User: The chosen site on this response regulator from Acuticoccus poses an awkward mix: greasy side chains sit close to acids, and basic residues lie among both. A binder has to cover the grease without leaving charges unpaired or setting like against like. We start from a minibinder, a small designed protein.

Target: MTERSALMLLVEDNPADAILMEEAISGSGIQLVVVEGGVDACAYVNGQRPFEGAQRPDLIVLDLNLPDMNGKDVLATMKSSIGTRTIPVVVFSSSRASADVDETYELGANSYMQKPLELGAYREVIDSLERFWFSAVRLPRSTQMGIA
Starting binder: SIRFLKKKDFTEKDIKYLFKLKKIYIDYGPDFPDYDDDKVTIDELEDAIDQLEDMLKDMKKKGASPAVIKAAKEIKKKVEKRLKKKKQ

Predicted structure:
């Protein structure tokens, strides 16, 4: 019987936010992979260069504010493919615009969380994300559904 | 079940630097699409770079974590890249 650690794919180009996420989930047993843009995020989930053989994410945390692609296009791409659409996507964004929230749910986001501006709120939000997605819920299996 | 066994890797000062860096990047980092780039001026980008240089001096003087110093350097490079594009 093979056990592997749960993996979060963080799509985030802000190095400070990446470190804050790493700090917040430190000691949880969750692996964190950070990609800085939408092109790399799509390549990662599809096992394309340079991510051949990479462990598939159990959860994607997606910042809509990316330097290379519209973050909503990344979300749409991940949710349009049979190989990737079952991976839960949590949007983690600075935007509170109702149209952004509505559109991301229409595109298939599993939740929309606003980035807090101060440390205490940041820790609470990330603790909640960790408890819900990595403890409380049953996550779908990898894209290979070969249960014997 | 949630695992909470790991010690913090960063000092409270490191965390304060990270939130300051986070805000600088929100205000001055590159963001898609670039057609709204008129919202920041060359002077504002230059001031942000000066602020980052001052923060780097303070971080090194006070012994901030290497990861925090690296993040500040990366953010500075990304803001410098945006400044270069805006001058073109």
């Amino acid at each position: 019987m093979t056990e592997r650690s749960a993996l979060m794919l963080l799509v985030e180009d802000n190095p400070a936010d990446a470190i804050l996420m790493e700090e917040a989930i430190s000691g949880s047993g969750i692996q964190l992979v950070v990609v800085e843009g939408g092109v790399d995020a799509c390549a990662y989930v599809n096992g394309q260069r340079p991510f051949e053989g990479a462990q598939r994410p159990d959860l994607i945390v997606l910042d809509l504010n990316l330097p290379d692609m519209n973050g909503k296009d990344v979300l749409a791409t991940m949710k349009s493919s049979i190989g990737t659409r079952t991976i839960p996507v949590v949007v983690f964004s600075s935007s509170r615009a109702s149209a952004d929230v509505d559109e991301t749910y229409e595109l298939g986001a599993n939740s929309y969380m606003q980035k807090p501006l101060e440390l205490g709120a940041y820790r609470e939000v990330i603790d909640s994300l960790e408890r819900f997605w990595f403890s409380a819920v049953r996550l779908p299996r990898s894209t290979q559904m070969g249960i014997a | 079940s949630i695992r909470f066994l790991k010690k913090k890797d960063f000092t409270e000062k490191d965390i304060k630097y990270l939130f300051k860096l986070k805000k600088i990047y929100i205000d001055y980092g590159p963001d898609f699409p670039d057609y709204d780039d008129d919202k920041v001026t060359i002077d504002e980008l230059e001031d942000a770079i000066d602020q980052l240089e001052d923060m780097l001096k303070d971080m090194k003087k006070k012994g901030a974590s290497p990861a925090v110093i690296k993040a500040a350097k990366e953010i500075k490079k990304k803001v410098e890249k945006r400044l270069k594009k805006k001058k073109q």

Advisor: Here the structures are computed, and every verdict on binding rests on a predicted score for the interface; nothing is measured. At each step we compare with the best design so far, and replacements are kept only if they improve on it.

User: The first step changes phenylalanine 10 to leucine and leucine 18 to tyrosine. Loop residue Phe10 lies against target Ile19 and Glu23; Leu18, on the first helix, touches target Ala16, Ile19 and Leu20. What follows?

Advisor: A large predicted loss, so neither replacement is kept. The model finds no placement it trusts, leaving no new contacts to read. Tyrosine's bulk and hydroxyl may suit that greasy spot poorly, but the two changes are not separated.

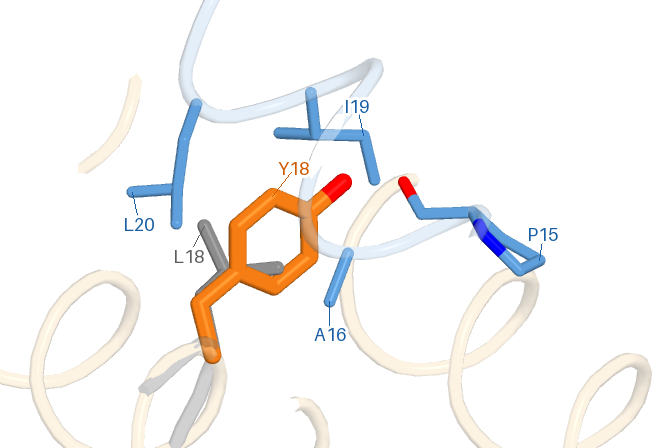
Leucine 18 to tyrosine, laid onto the earlier design's pose, with the old side chain gray, the new one orange and target Pro15, Ala16, Ile19 and Leu20 blue. These views use one predicted model apiece and draw its polar contacts as dashes; the text counts only contacts that most of the models share.

User: Next come lysine 8 to tyrosine, phenylalanine 10 to histidine and phenylalanine 19 to methionine. Lys8 rests on target Glu23, near target Arg123. Phe19, on the first helix, reaches target Leu20, Leu117, Glu118, Leu119 and Tyr122.

Advisor: Another large predicted loss; the starting design stands. Met19 keeps Leu20, Glu118 and Leu119 but gives up Leu117 and Tyr122. His10 holds only Glu23, and Tyr8 touches nothing lasting. The binder shifts, and Phe32 loses its backbone hydrogen bond with target Leu66. Methionine's lack of an aromatic ring may matter, though three changes share the result.

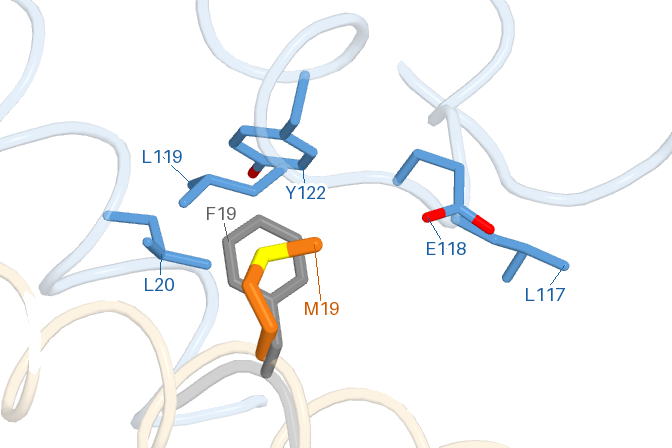
Phenylalanine 19 to methionine, beside target Leu20, Leu117, Glu118, Leu119 and Tyr122.

User: What if Phe19 becomes arginine, with lysine 6 to glycine and lysine 8 to serine? Lys6 has no lasting contact with the target.

Advisor: That step brings a plain predicted loss, and nothing is carried forward. Arg19 only grazes target Leu119, while Ser8 still meets Glu23. The pose shifts: Tyr25 gains contact with target Pro15, but Ile15 loses Leu119. A charged side chain is probably a poor match for the leucines Phe19 covered.

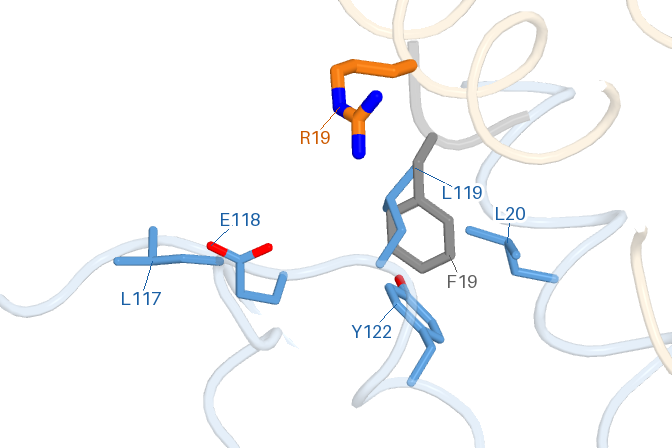
Phenylalanine 19 to arginine, with target Leu20, Leu117, Glu118, Leu119 and Tyr122.

User: Now leucine 18 to arginine and tyrosine 25 to glutamate, both on the first helix. Tyr25 hydrogen-bonds to target Asp13 and lies against Asp13 and Asn14.

Advisor: The prediction is a plain loss, and the starting design remains the reference. Arg18 forms a salt bridge with target Asp17 but sits near the like-charged Lys115 and keeps only Ala16 of its old greasy contacts. Glu25 has no lasting contact, and the binder settles differently. Repulsion between Glu25 and the acidic Asp13 is a likely contributor.

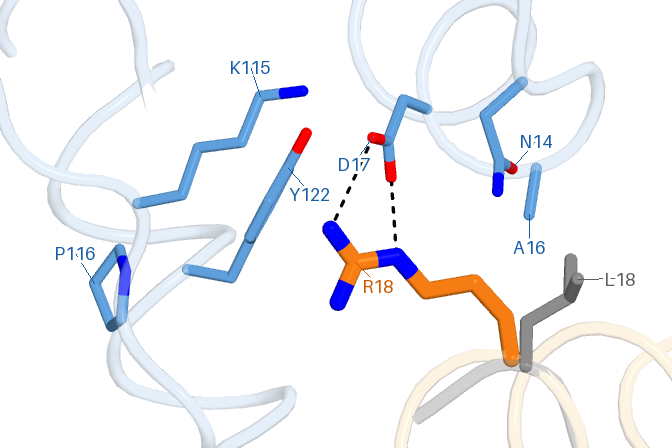
Leucine 18 to arginine, the old binder laid onto the new pose, near target Asn14, Ala16, Asp17, Lys115, Pro116 and Tyr122.

User: The next pair is isoleucine 2 to glutamine and isoleucine 26 to arginine. Ile2, in the leading loop, touches target Ser135; Ile26, late in the first helix, has only a glancing contact with target Ser94.

Advisor: This gives a predicted gain, so Gln2 and Arg26 both stay in the best design so far. Gln2 makes no lasting contact, and Arg26 lightly meets target Asn14, Ser94 and Leu117. These contacts don't explain the gain, nor show which replacement brings it.

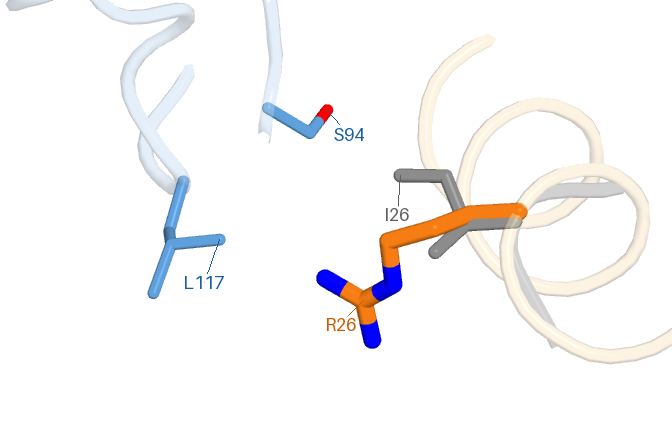
Isoleucine 26 to arginine, near target Ser94 and Leu117.

User: From there, lysine 7 to phenylalanine and phenylalanine 32 to alanine. Loop residue Lys7 grazes target Glu23 and Ser26. Phe32, in the loop after the first helix, covers target Pro67, Asp68, Met69 and Asn70.

Advisor: Overall, a plain predicted loss; both are dropped. Phe7 does gain contacts with Leu20, Glu23, Leu119 and Arg123. Ala32, though, has only slight contact with Asn65, Leu66, Pro67 and Met69, presumably because it is too small to replace the ring.

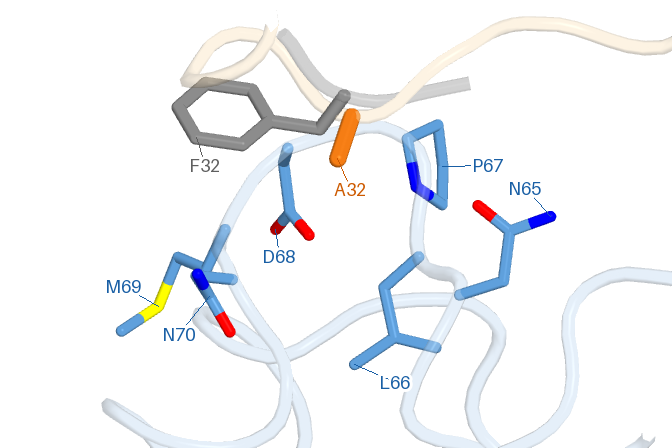
Phenylalanine 32 to alanine, at target Asn65, Leu66, Pro67, Asp68, Met69 and Asn70.

User: Suppose position 32 keeps a ring: phenylalanine 32 to tyrosine, along with glutamine 2 to phenylalanine and phenylalanine 4 to tyrosine. Neither Gln2 nor Phe4 has a lasting target contact.

Advisor: Even so, a plain loss is predicted, and the previous best stands. Phe2 reaches target Val33, Tyr44 and Phe51, while Tyr4 hydrogen-bonds to Gln31 and touches Val33. Tyr32 hydrogen-bonds to Asp13 and meets Asn65 and Leu66, but leaves Pro67, Asp68, Met69 and Asn70. The pose has shifted, and the contacts alone don't settle why the added ones fail to pay.

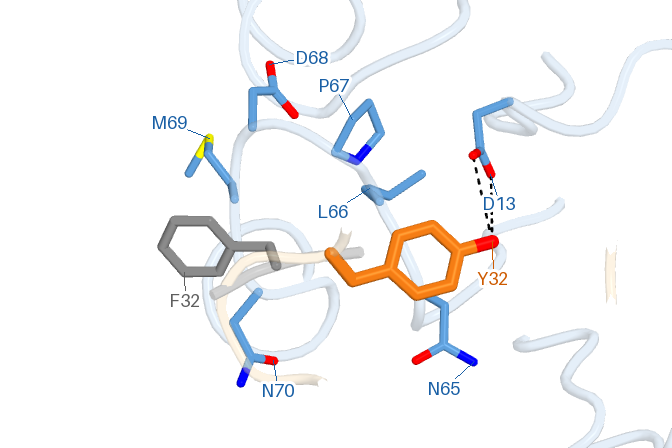
Phenylalanine 32 to tyrosine, with target Asp13, Asn65, Leu66, Pro67, Asp68, Met69 and Asn70.

User: Then phenylalanine 19 to isoleucine with tyrosine 25 to phenylalanine. Phe19 now touches target Leu20, Glu118, Leu119 and Tyr122; Tyr25 still bonds to Asp13.

Advisor: The model gives a large predicted loss, and both are rejected. Ile19 keeps only Leu119. Phe25 still lies on Asp13 and Asn14 and adds Pro15, but without a hydroxyl it cannot make the hydrogen bond. Either change could contribute.

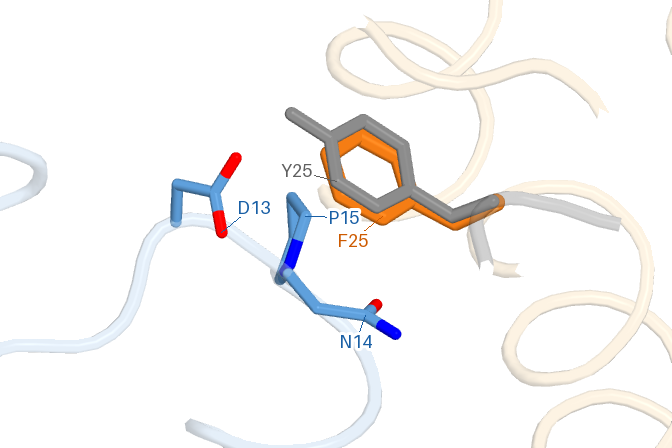
Tyrosine 25 to phenylalanine, beside target Asp13, Asn14 and Pro15.

User: How about phenylalanine 32 to isoleucine and alanine 71 to tryptophan? Ala71, on the third helix, sits against target Pro15.

Advisor: Once more a large predicted loss, with no change to the best design so far. Trp71 still meets Pro15, but Ile32 has no lasting contact. The binder moves: Phe10 loses Glu23, Leu18 loses Leu20, and Lys22 loses its backbone's hydrogen bond to Asn14. Tryptophan's bulk may drive that movement, though the pairing leaves this open.

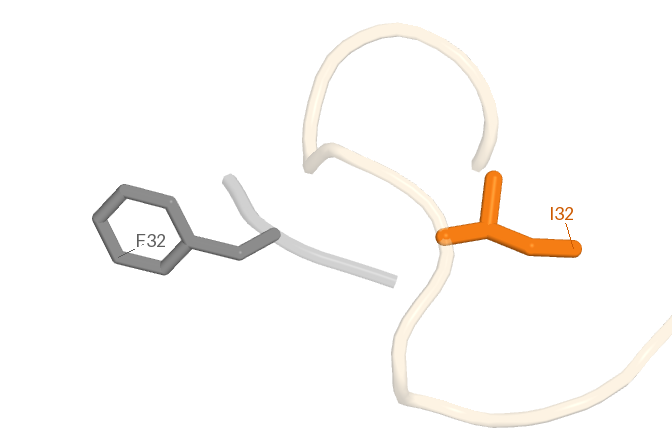
Phenylalanine 32 to isoleucine, the old binder laid onto the new pose, with no target residue close enough to be drawn.

User: Tyrosine 25 to phenylalanine returns, this time with phenylalanine 10 to glutamine. Phe10 touches target Ile19 and Glu23.

Advisor: A plain predicted loss results, and neither is kept. Gln10 has no lasting contact; Phe25 stays against Asp13 and Asn14 but again lacks the hydrogen bond. That missing bond is a plausible cost, shared with whatever Gln10 contributes.

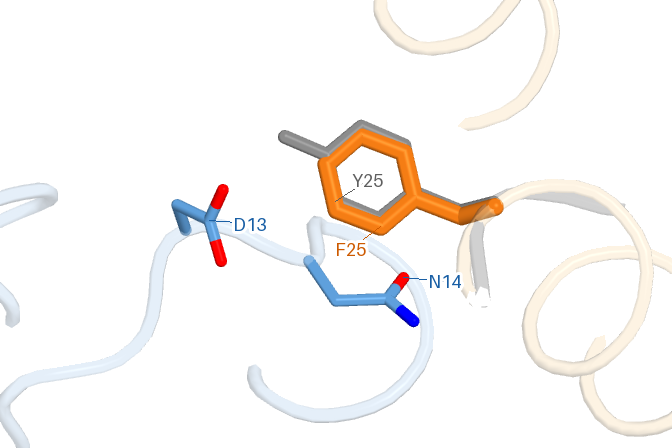
Tyrosine 25 to phenylalanine, near target Asp13 and Asn14.

User: This step takes leucine 5 to valine, lysine 7 to isoleucine and phenylalanine 32 to methionine. Leu5 has no lasting target contact.

Advisor: Here too the prediction is a plain loss, so all three are set aside. Val5 remains out of contact, and Ile7 moves onto target Glu22. Met32 keeps Met69 and Asn70 but loses Pro67 and Asp68; a flexible, non-aromatic chain may be a weaker cover than the ring.

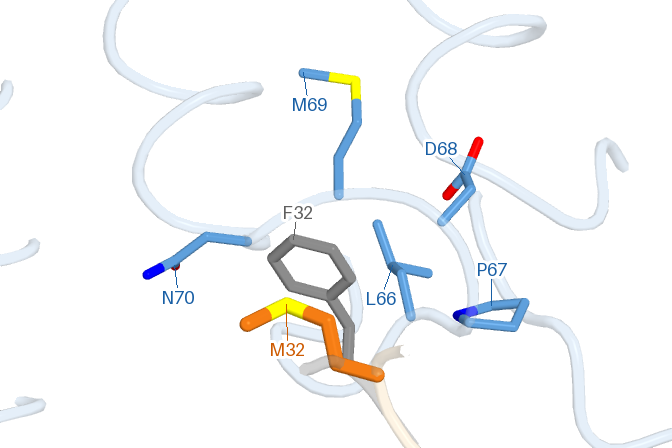
Phenylalanine 32 to methionine, at target Leu66, Pro67, Asp68, Met69 and Asn70.

User: And phenylalanine 4 to histidine, phenylalanine 19 to asparagine and proline 30 to valine? Pro30, in the loop near Phe32, grazes target Asp13 and Pro67.

Advisor: Predicted binding drops by a large margin, and the best design so far is unchanged. His4 remains without lasting contact, Val30 just grazes Asp13, and Asn19 retains only Leu119. Phe32 also loses Met69 and Asn70. Asparagine is small and polar, probably a poor substitute in a greasy spot.

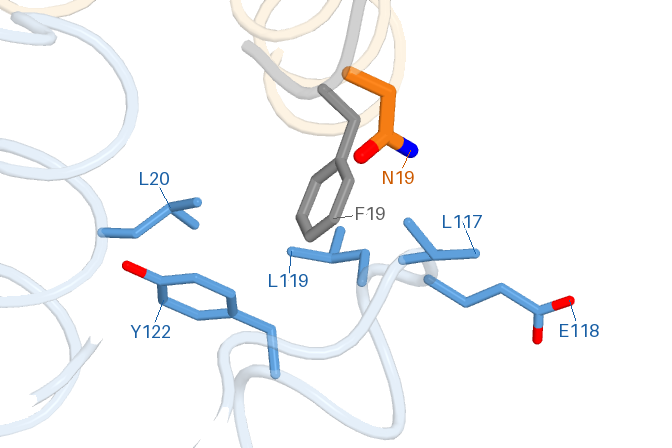
Phenylalanine 19 to asparagine, with target Leu20, Leu117, Glu118, Leu119 and Tyr122.

User: Consider phenylalanine 19 to leucine, tyrosine 25 to tryptophan and lysine 78 to asparagine. Lys78, on the third helix, forms a salt bridge with target Glu36 and hydrogen-bonds to the backbone of target Asp13.

Advisor: The outcome is a large predicted loss; none is carried forward. Trp25 keeps the Asp13 hydrogen bond and adds Pro15. But Leu19 only skims Leu117 and Leu119, Asn78 reaches nothing, and Phe32 loses Asp68, Met69 and Asn70 as the pose shifts. Neutral asparagine cannot replace lysine's salt bridge, one likely cost among several.

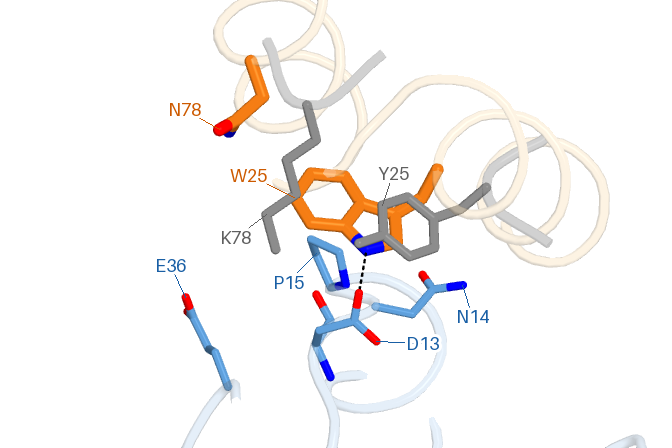
Tyrosine 25 to tryptophan and lysine 78 to asparagine, near target Asp13, Asn14, Pro15 and Glu36.

User: Phenylalanine 19 to valine comes with phenylalanine 4 to tyrosine, at a position with no lasting target contact.

Advisor: The result is a large predicted loss, and both are discarded. Tyr4 still touches nothing lasting, while Val19 keeps Leu119 and loses Leu20, Glu118 and Tyr122. Valine is probably too small to span that patch. Since position 4 is out of contact both before and after, suspicion falls mainly on position 19, without proof.

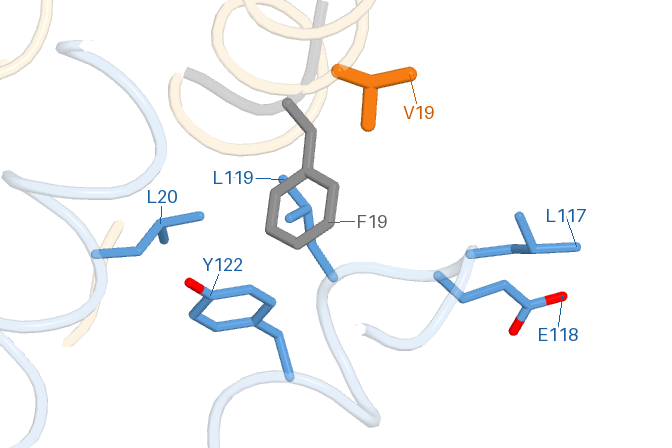
Phenylalanine 19 to valine, beside target Leu20, Leu117, Glu118, Leu119 and Tyr122.

User: Could charge help opposite Asp13? The step is tyrosine 25 to arginine with phenylalanine 32 to glutamine.

Advisor: Arg25 does form a salt bridge with Asp13 and touches Asn14, yet the step is a large predicted loss and is not kept. Gln32 only skims Leu66, and Lys78 loses its hydrogen bond to Asp13's backbone in a shifted pose. Polar glutamine likely covers the Phe32 site poorly.

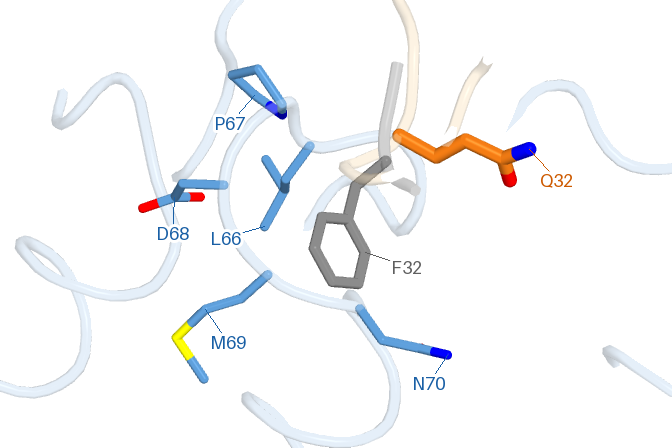
Phenylalanine 32 to glutamine, with target Leu66, Pro67, Asp68, Met69 and Asn70.

User: Next, phenylalanine 10 to leucine, lysine 22 to alanine and lysine 77 to arginine. Lys22, on the first helix, forms a salt bridge with target Asp17, and its backbone hydrogen-bonds to Asn14. Lys77, on the third helix, has no lasting contact.

Advisor: A predicted gain: all three join Gln2 and Arg26 in the best design so far. Leu10 keeps Glu23, Ala22 keeps the backbone bond to Asn14, and Arg77 stays out of contact. In the shifted pose, Arg26 pairs with Asp17, though near Lys115, and binder Glu12 pairs with target Arg123. These new salt bridges may outweigh the one lost, but the three replacements aren't separated.

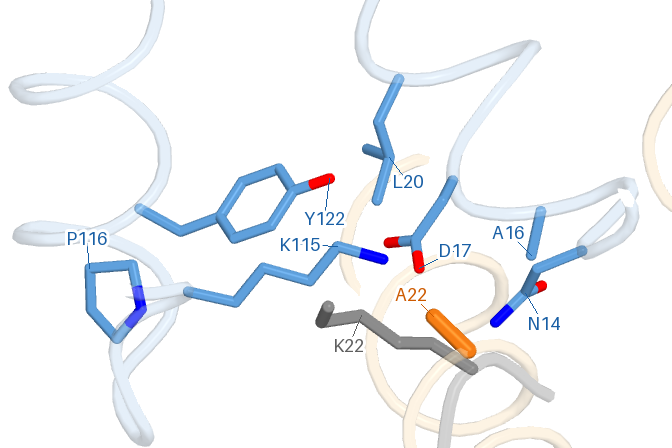
Lysine 22 to alanine, near target Asn14, Ala16, Asp17, Leu20, Lys115, Pro116 and Tyr122.

User: On that design, phenylalanine 19 to isoleucine, proline 30 to isoleucine and phenylalanine 32 to leucine. Phe19 meets target Leu117, Glu118, Leu119 and Tyr122; Pro30 meets Pro67; Phe32 covers Pro67 through Asn70 and shares a backbone hydrogen bond with Leu66.

Advisor: A plain loss is predicted, and all three are dropped. Ile19 touches Leu20, Leu119 and Tyr122, and Ile30 moves to Asn65, which Leu32 only grazes. Binder Asp31 loses Asn65, and Lys78 loses its salt bridge with Glu36. Leucine, lacking a ring, may not hold the Phe32 site, but the shift blurs the cause.

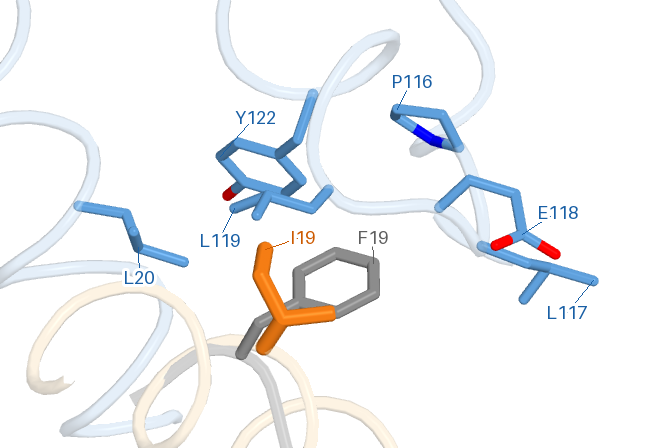
Phenylalanine 19 to isoleucine, with target Leu20, Pro116, Leu117, Glu118, Leu119 and Tyr122.

User: Finally, leucine 18 to phenylalanine, tyrosine 25 to proline and phenylalanine 32 to lysine. Leu18 touches Ala16, Ile19 and Leu20, and Tyr25 still bonds to Asp13.

Advisor: The predicted loss is large, and the best design so far stays put. No trustworthy placement emerges, so new contacts can't be judged. Proline fits poorly within a helix, which may contribute.

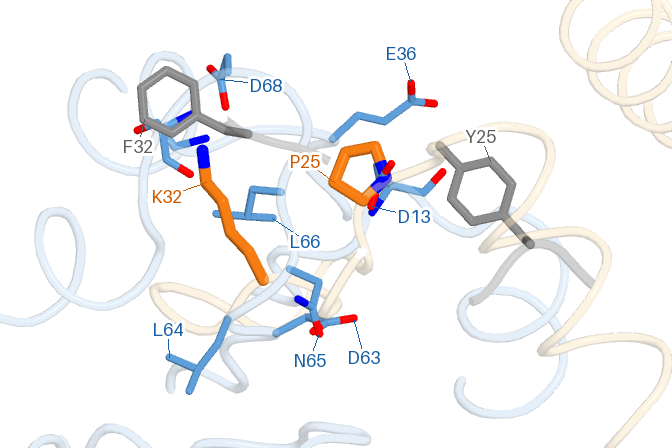
Phenylalanine 32 to lysine and tyrosine 25 to proline, laid onto the earlier design's pose, near target Asp13, Glu36, Gly38, Asp63, Leu64, Asn65, Leu66, Asp68 and Met69.

User: Which design ends up best?

Advisor: The one carrying Gln2, Leu10, Ala22, Arg26 and Arg77, a large predicted gain over the start.

Final binder: SQRFLKKKDLTEKDIKYLFKLAKIYRDYGPDFPDYDDDKVTIDELEDAIDQLEDMLKDMKKKGASPAVIKAAKEIKRKVEKRLKKKKQ

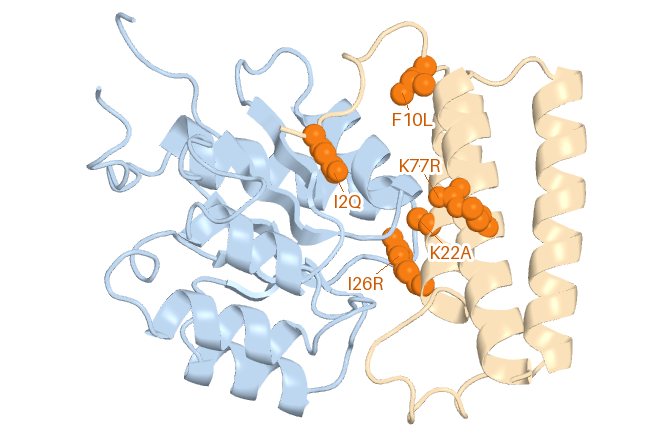
The whole final complex, target pale blue and binder pale orange, with the side chains that differ from the start as orange spheres.

User: So what does this target want from a binder?

Advisor: The predictions favor aromatic cover at two places: Phe19 against target Leu117, Glu118, Leu119 and Tyr122, and Phe32 over Pro67 to Asn70. Every replacement tried at either position accompanies a loss, including tyrosine at 32, though always alongside other changes. Leu18 suits the greasy patch of Ala16, Ile19 and Leu20; tyrosine, arginine and phenylalanine there all come with losses.

At 25, tyrosine combines ring contact with a hydrogen bond to Asp13. Phenylalanine, tryptophan, arginine, glutamate and proline all appear in losing steps, so neither a ring nor a positive charge alone looks sufficient. Lys78 merits keeping for its link to Glu36, on the evidence of one mixed step.

Elsewhere there is more freedom. Leucine is accepted at 10 and alanine at 22, in a design where Arg26 pairs with Asp17 and Glu12 with Arg123. What to avoid is trading the central aromatic contacts for small, polar or charged side chains, or counting new contacts as progress when the pose moves and established ones vanish.